Designing a minibinder against RPABC3

A tryptophan in one of the target's loops marks this binding site, which stretches across neighboring strands and loops. The target is RPABC3 from Dikarya, a subunit shared by DNA-directed RNA polymerases I, II and III.

Target sequence: MSGILFEDMFIVDSTDPGRYNKVCRITGHSSTSKDITITLDINKELFPVQNHDSLTITLASSLGNESSMITSNGSWRPPKPDERSLADDYDYVMYGTVYKFEENADNDKMAVYISFGGLLMRLEGGYRSLSNLKQENAYILIRHYKDN

Starting binder, 82 residues: SYEDDFEFFYRLLDILDRVMERHGGLPTEEALRELAREILRLGREMGMNEGLVRSLITSWIEAILAGEEDVADFPVWTPRRR

Backbone model:
């Protein structure tokens, strides 16, 4: 699939409802990559999450149908119900702005910060895993992992 | 620290609540202009990137004008899974 910048499976370590009852701040770690961790605000009413849940989390620069999602005046809109895209495989999607990078060349680590309309993500891991996230904008796509 | 960035979000919620309450919950032009002004002020106070702050203001105003009532819904959609 074109446009995928990062994809991994995460185990949820903590959930914190904070000061706003519809938003939950979760922390988690990659189940497949040793040093990858995430802190993420989500709308828990639309996507309930519990400690120990397994999540597939994908960051993408495009959903594969971008020309149909840009209006004639250049604005973005969500996919229409009959449009196929990468998002069809997920339960929860946000679009946001990549706004900060923290890099430590000494240990090959970096952190990436994305704001999804104020809901924040911090993703930390190896430079090799995260360097493709040096983009201006990104989608986050989330689903509960199900082993068939 | 990244905790400071995450505190910015909660302070944005406080601004939204105050502005909308002051305007009776109605997204009038006056309400939206005040919202934009207050968010810009907060961003400067906390040293947030101005481009990010302006992008967020645009995103919030567009969502509010489209009828979204809750900030937690603004960036989110729940597509059907296949």
């Amino acid at each position: 699939m074109s446009g995928i910048l990062f994809e991994d499976m995460f185990i949820v370590d903590s959930t914190d409802p904070g000061r706003y009852n519809k938003v939950c701040r979760i922390t988690g770690h990659s189940s497949t990559s040793k040093d990858i961790t995430i802190t993420l605000d989500i709308n828990k009413e639309l996507f309930p999450v519990q400690n120990h849940d397994s999540l597939t989390i994908t960051l993408a620069s495009s959903l594969g149908n971008e020309s149909s999602m840009i209006t004639s005046n250049g604005s973005w809109r969500p996919p229409k119900p009959d449009e196929r895209s990468l998002a069809d495989d997920y339960d929860y999607v946000m679009y946001g702005t990549v706004y900060k990078f923290e890099e430590n060349a000494d240990n090959d680590k970096m952190a990436v910060y994305i704001s999804f309309g104020g809901l924040l993500m911090r993703l930390e891991g190896g430079y090799r895993s995260l360097s493709n996230l040096k983009q201006e904008n990104a989608y986050i796509l989330i689903r509960h992992y199900k082993d068939n | 620290s990244y905790e400071d960035d995450f505190e910015f979000f909660y302070r944005l919620l406080d601004i939204l609540d105050r502005v909308m309450e002051r305007h009776g919950g109605l997204p009038t032009e006056e309400a939206l202009r005040e919202l934009a002004r207050e968010i810009l002020r907060l961003g400067r106070e906390m040293g947030m990137n101005e481009g990010l702050v302006r992008s967020l203001i645009t995103s919030w105003i567009e969502a509010i004008l489209a009828g979204e009532e809750d900030v937690a819904d603004f960036p989110v959609w729940t597509p059907r899974r296949r």

That tryptophan is target W76, and it meets W77 in the binder's long C-terminal loop, or tail. Binder helix 1 lies against a surface bearing target R19, R25 and R122, while helix 3 reaches target Y99 and G117. Every structure and every shift in binding described here comes from computation, not experiment. Each candidate is built on the best design so far and ranked against it.

1. What happens when binder helix 1 takes Y10R+R11N? Prediction: the pair is neutral. Binder Y10 rests against target G18, R19 and R25. Arginine instead hydrogen-bonds to the backbone of target D16 and contacts Y20, but brings positive charge close to target R25, so gains and costs may cancel. Binder position 11 goes from grazing target R19 to having no steady partner. The starting design stays.

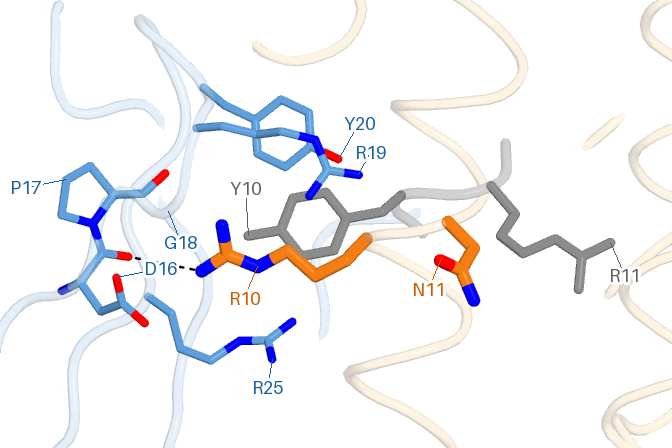
Y10R+R11N near target D16, R19, Y20 and R25, with old side chains gray, new ones orange and target residues blue. Only one of the repeated predictions is pictured each time, with dashes for its possible hydrogen bonds; only those that persist from model to model count as bonds in the text.

2. Does removing a hydroxyl from helix 1, with Y2F, matter? Prediction: computed affinity is about the same. Phenylalanine keeps the tyrosine's contacts with target Y113 and R122 and adds T39 and M121, while binder F6 loses target R122. The ring alone seems sufficient here, and the edit is set aside.

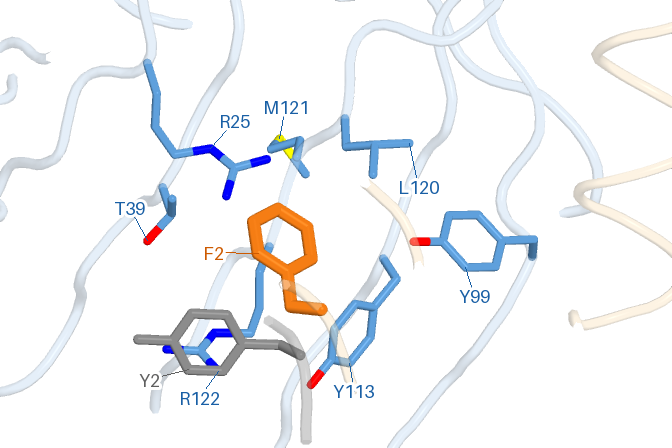
Y2F beside target T39, Y113, M121 and R122.

3. What about P75N, in the tail? Prediction: the edit is beneficial. Proline leans on target F116 and L119 but has no backbone NH to donate. Asparagine sits against target F116 and G117, pairs its backbone with that of target Y95, and bonds to the same backbone through its side chain. This probably fastens the tail along the target strand, extending the pairing between binder W77 and target V93. P75N is carried forward.

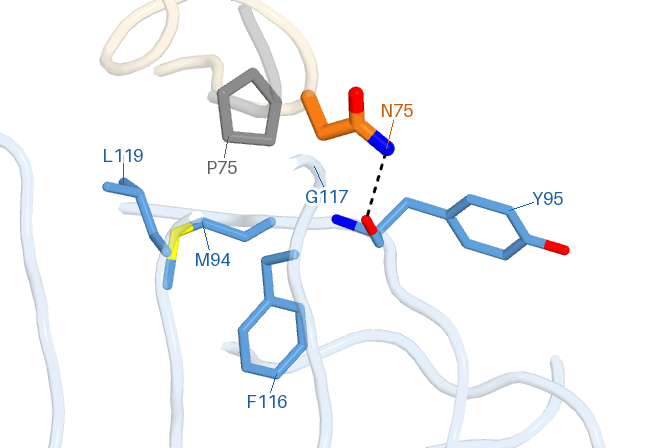
P75N with target Y95, F116, G117 and L119.

4. How does an acid in helix 1, Y10E, fare? Prediction: modelled binding is essentially unchanged. The ring's contacts with target R19 and R25 give way to a salt bridge with R25, while binder E7 loses its bridge to target R19. An acid suits this basic patch, but the exchange appears to be even, and tyrosine stays.

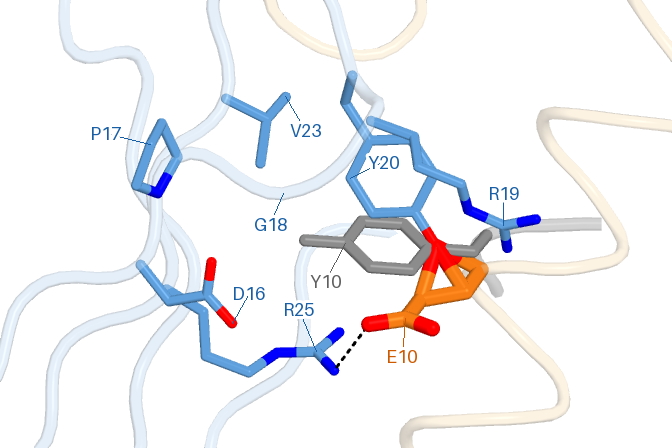
Y10E near target R19 and R25.

5. What follows from D70P, near the start of the tail? Prediction: the edit is neutral. Aspartate hydrogen-bonds to target Y20 and lies against K22, whereas proline only brushes target G117. Binder E69 now forms a salt bridge with target K22, and binder V71 meets target L119. These may offset the losses, which include hydrogen bonds from binder D73 and the N75 side chain. D70 is retained.

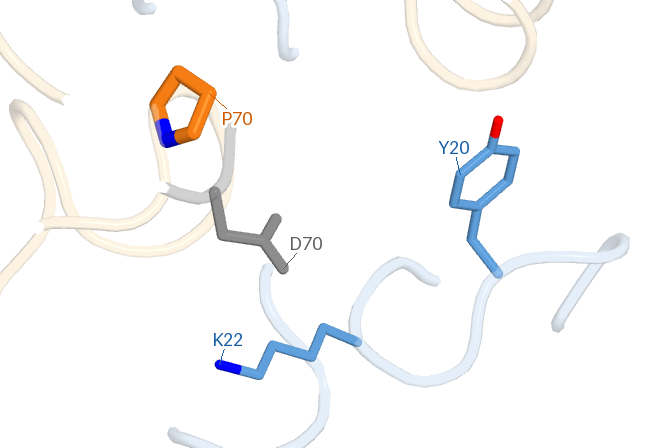
D70P beside target Y20 and K22.

6. What does W60N do in helix 3? Prediction: computed affinity is lower. Tryptophan donates a hydrogen bond to the backbone of target G117, while asparagine finds no lasting contact. Both side chains can donate, so the likely difference is reach: the short amide may be unable to span the gap that the indole crosses. The binder keeps W60.

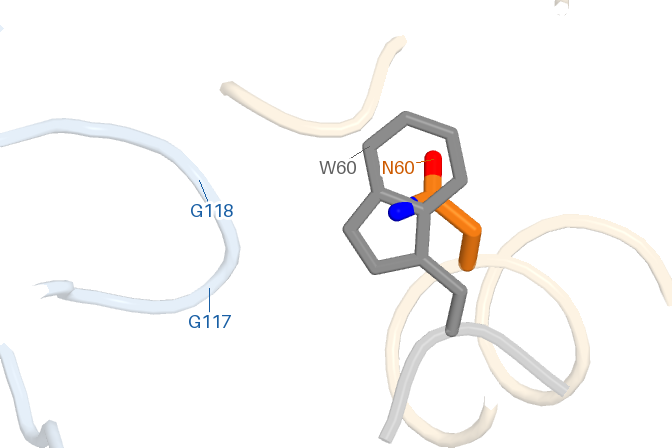
W60N with target G117 and G118.

7. How about L56I+A72L, one edit in helix 3 and one in the tail? Prediction: modelled affinity is much higher. Binder L56 only skims target S115, G117 and G118, whereas isoleucine settles against G118. Binder A72 contacts target K22 and N43, while leucine lies loosely near target V23, G117 and L119. Binder F9 also gains target V23 and L119. Better nonpolar fit around the glycines is a plausible cause, though neither edit can be credited alone. Both are carried forward.

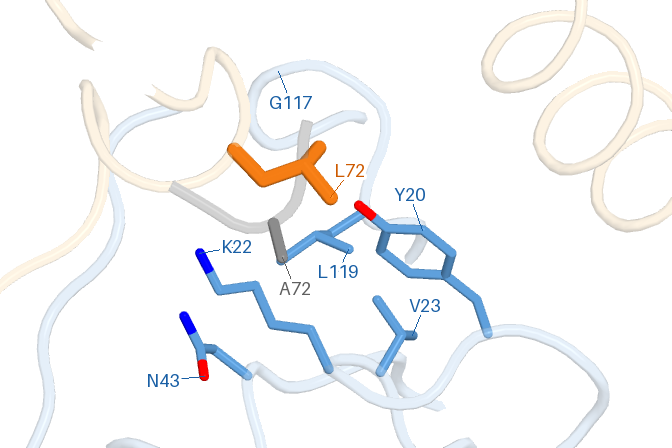
A72L among target K22, V23, N43, G117 and L119.

8. What if the tail takes N75M? Prediction: the edit is deleterious. Methionine preserves the backbone pairing with target Y95 and touches target W76 and Y95, but cannot reproduce asparagine's side-chain hydrogen bond. Binder E62 and F74 also lose target S75 and P78, respectively. The added nonpolar contact apparently fails to repay these losses, so N75 stays.

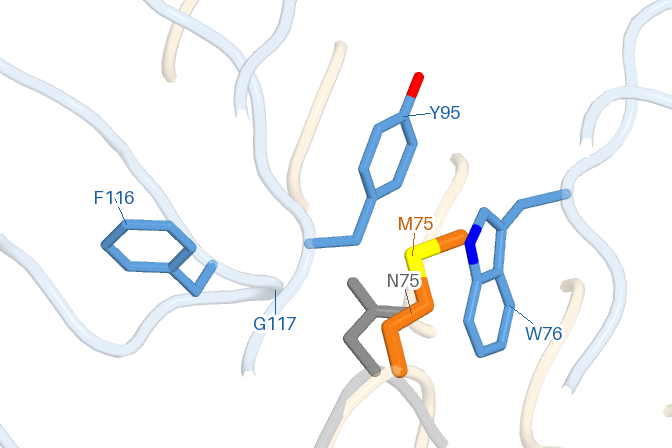
N75M beside target W76 and Y95.

9. Farther along the tail, what is the effect of P79R? Prediction: computed affinity is far lower. Proline nestles against target A87, D91 and V93. Arginine trades that fit for a salt bridge with target D88 and a backbone hydrogen bond with D91. Meanwhile, binder F74 loses target W76 and P78, and binder N75 loses its side-chain bond. Proline's compact, rigid ring may position the whole tail, and it is kept.

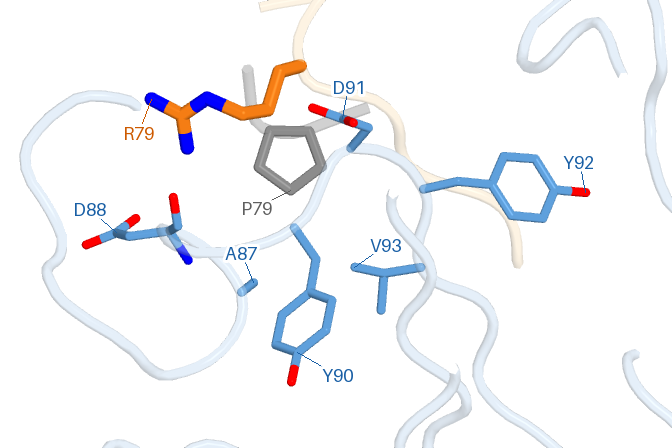
P79R near target A87, D88, D91 and V93.

10. What does Y2F do in helix 1 of the best design so far? Prediction: this time it is beneficial. Tyrosine contacts target T39, Y113 and R122; phenylalanine keeps these and adds R25, L120 and M121. In the tail, binder R80 gains a hydrogen bond to the backbone of target D89. The ring may seat more fully without its hydroxyl, but since the same edit is neutral in candidate 2, the benefit seems to depend on the intervening edits. Y2F is adopted.

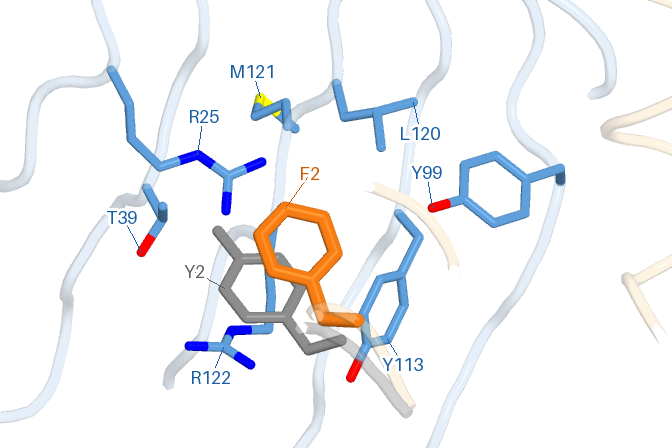
Y2F among target R25, T39, Y113, L120, M121 and R122.

11. Does E7M, also in helix 1, change anything? Prediction: the edit is neutral. Glutamate forms a salt bridge with target R19, and methionine makes no stable contact. The bridge may be worth little, as is common where water competes for both charges. E7 remains.

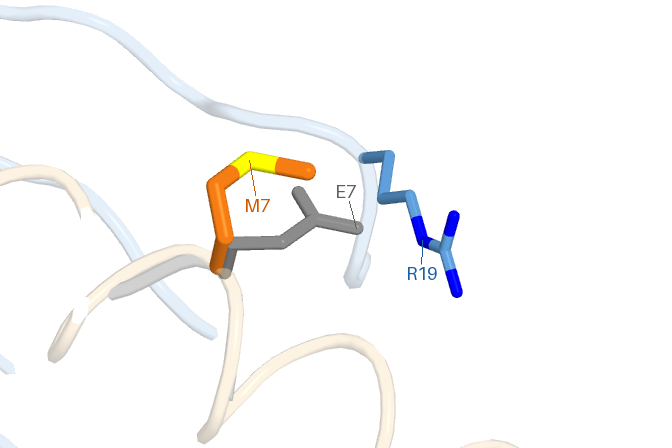
E7M beside target R19.

12. What comes of adding charges to helices 1 and 3 with F6R+S55D? Prediction: modelled affinity rises. Binder F6 lies against target R25 and D41; arginine forms a salt bridge with target D16 while staying beside the like-charged R25. Binder S55 simply touches target T97, whereas aspartate hydrogen-bonds to target T97, S115 and the backbone of G117. A carboxylate suits those hydroxyl and backbone donors, but either edit could account for the gain. Both are carried forward.

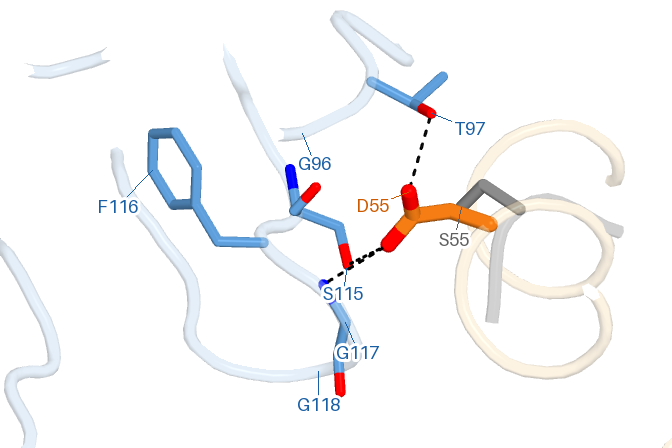
S55D with target T97, S115 and G117.

13. How does the end of the tail respond to R81G? Prediction: expected binding hardly moves. Arginine only grazes target D88, D89 and Y90, and glycine holds no contact. Binder R80 picks up target D88 and D89, while binder P79 loses target Y90. The side chain at position 81 appears dispensable, though the edit is not adopted.

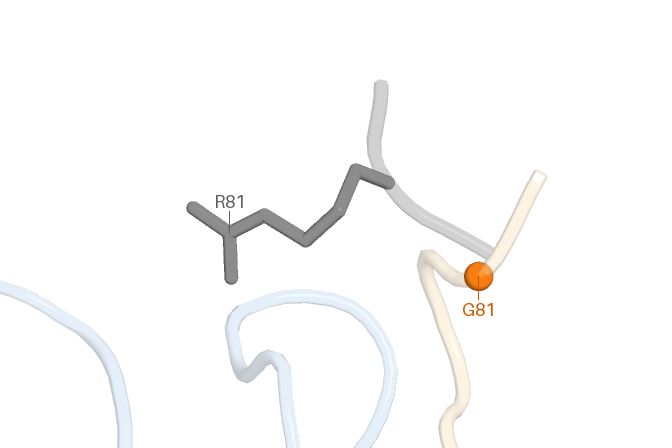
R81G, with the old binder laid onto the new pose and no target residue near enough to draw.

14. And N75M in the tail, now that the binder carries F2, R6 and D55? Prediction: computed affinity again falls. Methionine lies against target G117 and L119, and here both the backbone and side-chain bonds to target Y95 disappear. Binder F74 also loses target W76 and P78. Together with candidate 8, this suggests that the small amide holds this stretch in place better than a longer nonpolar chain. N75 stays.

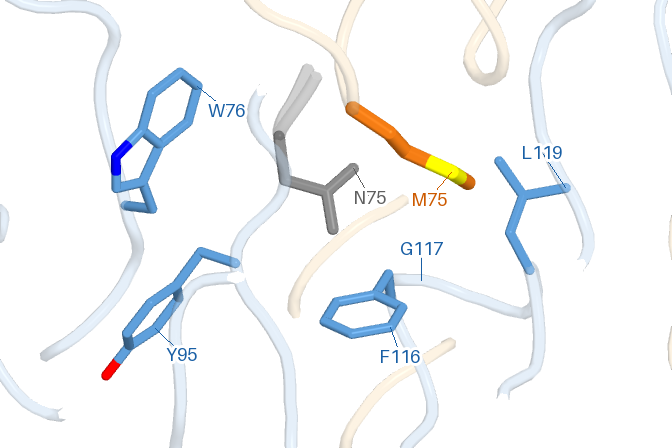
N75M near target W76, Y95, G117 and L119.

15. What does reversing the last residue's charge, with R82E, do? Prediction: the reversal is neutral. Neither arginine nor glutamate has a steady target partner, which probably explains the indifference, and binder P79 loses target Y90 at no evident cost. The best design so far is unchanged.

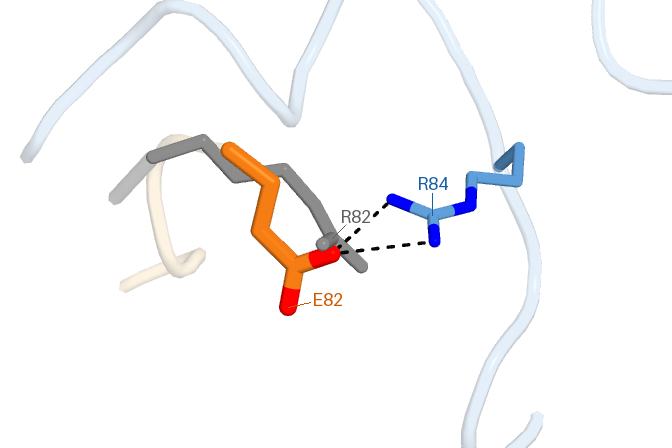
R82E with target R84.

16. What happens with two tryptophans in the tail, D70W+L72W? Prediction: the pair is deleterious. Binder W70 still touches target K22 but lacks aspartate's salt bridge to it. Binder W72 rests on target V23 and L119, where leucine makes only glancing contacts nearby. Binder E62 loses its hydrogen bond to target S75, and binder N75 loses target W76. Lost charge pairing or added bulk could be responsible, and the two edits cannot be separated. Neither is kept.

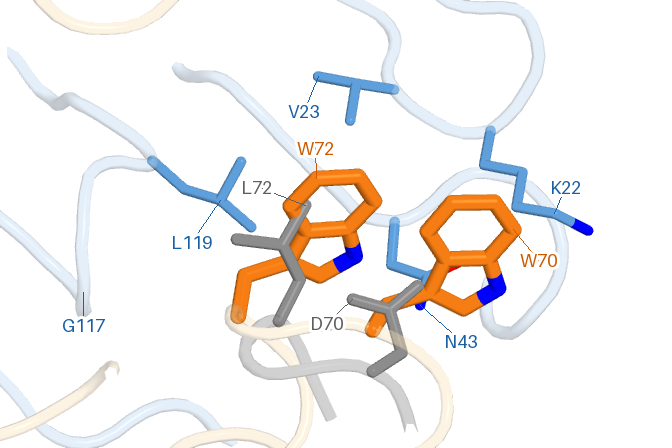
D70W+L72W near target K22, V23, N43, G117 and L119.

The best design overall is candidate 12, which carries Y2F+F6R+S55D+L56I+A72L+P75N and has a much higher predicted affinity than the start.

Final sequence: SFEDDREFFYRLLDILDRVMERHGGLPTEEALRELAREILRLGREMGMNEGLVRDIITSWIEAILAGEEDVLDFNVWTPRRR

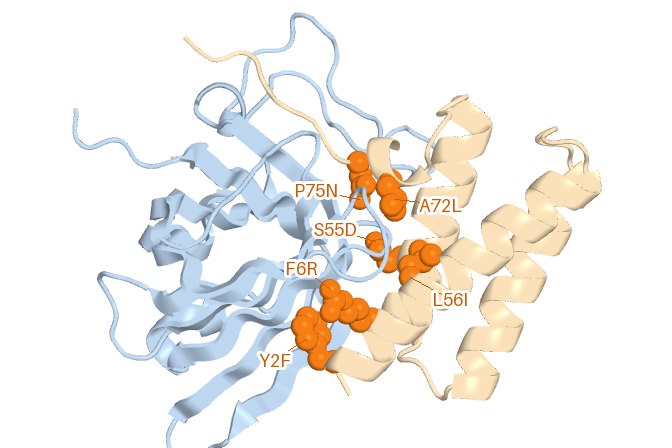
The whole final complex, with the target pale blue, the binder pale orange and side chains that differ from the start as orange spheres.

What, then, does this target want from a binder? The predictions favor a tail that pairs with the target backbone at V93 and Y95. Asparagine suits binder position 75, where both backbone and side chain can bond, and proline suits position 79, against target A87 and V93. Between them, binder V76 and W77 supply nonpolar contacts, although no candidate tests them.

Around target G117 and G118, the predictions favor a long hydrogen-bond donor, tryptophan, at binder position 60, along with aliphatic I56 and L72, tested as a pair. Binder D55, facing target T97 and S115, is likewise favored together with binder R6, facing target D16. At binder position 2, phenylalanine matches or beats tyrosine depending on the rest of the design. Binder positions 7, 10, 11, 81 and 82 tolerate the replacements tried.

The predictions argue against shortening binder W60 to asparagine, placing methionine at 75, putting tryptophans at both 70 and 72, and above all replacing P79 with arginine, whose new salt bridge appears to be a poor trade for a well-seated tail.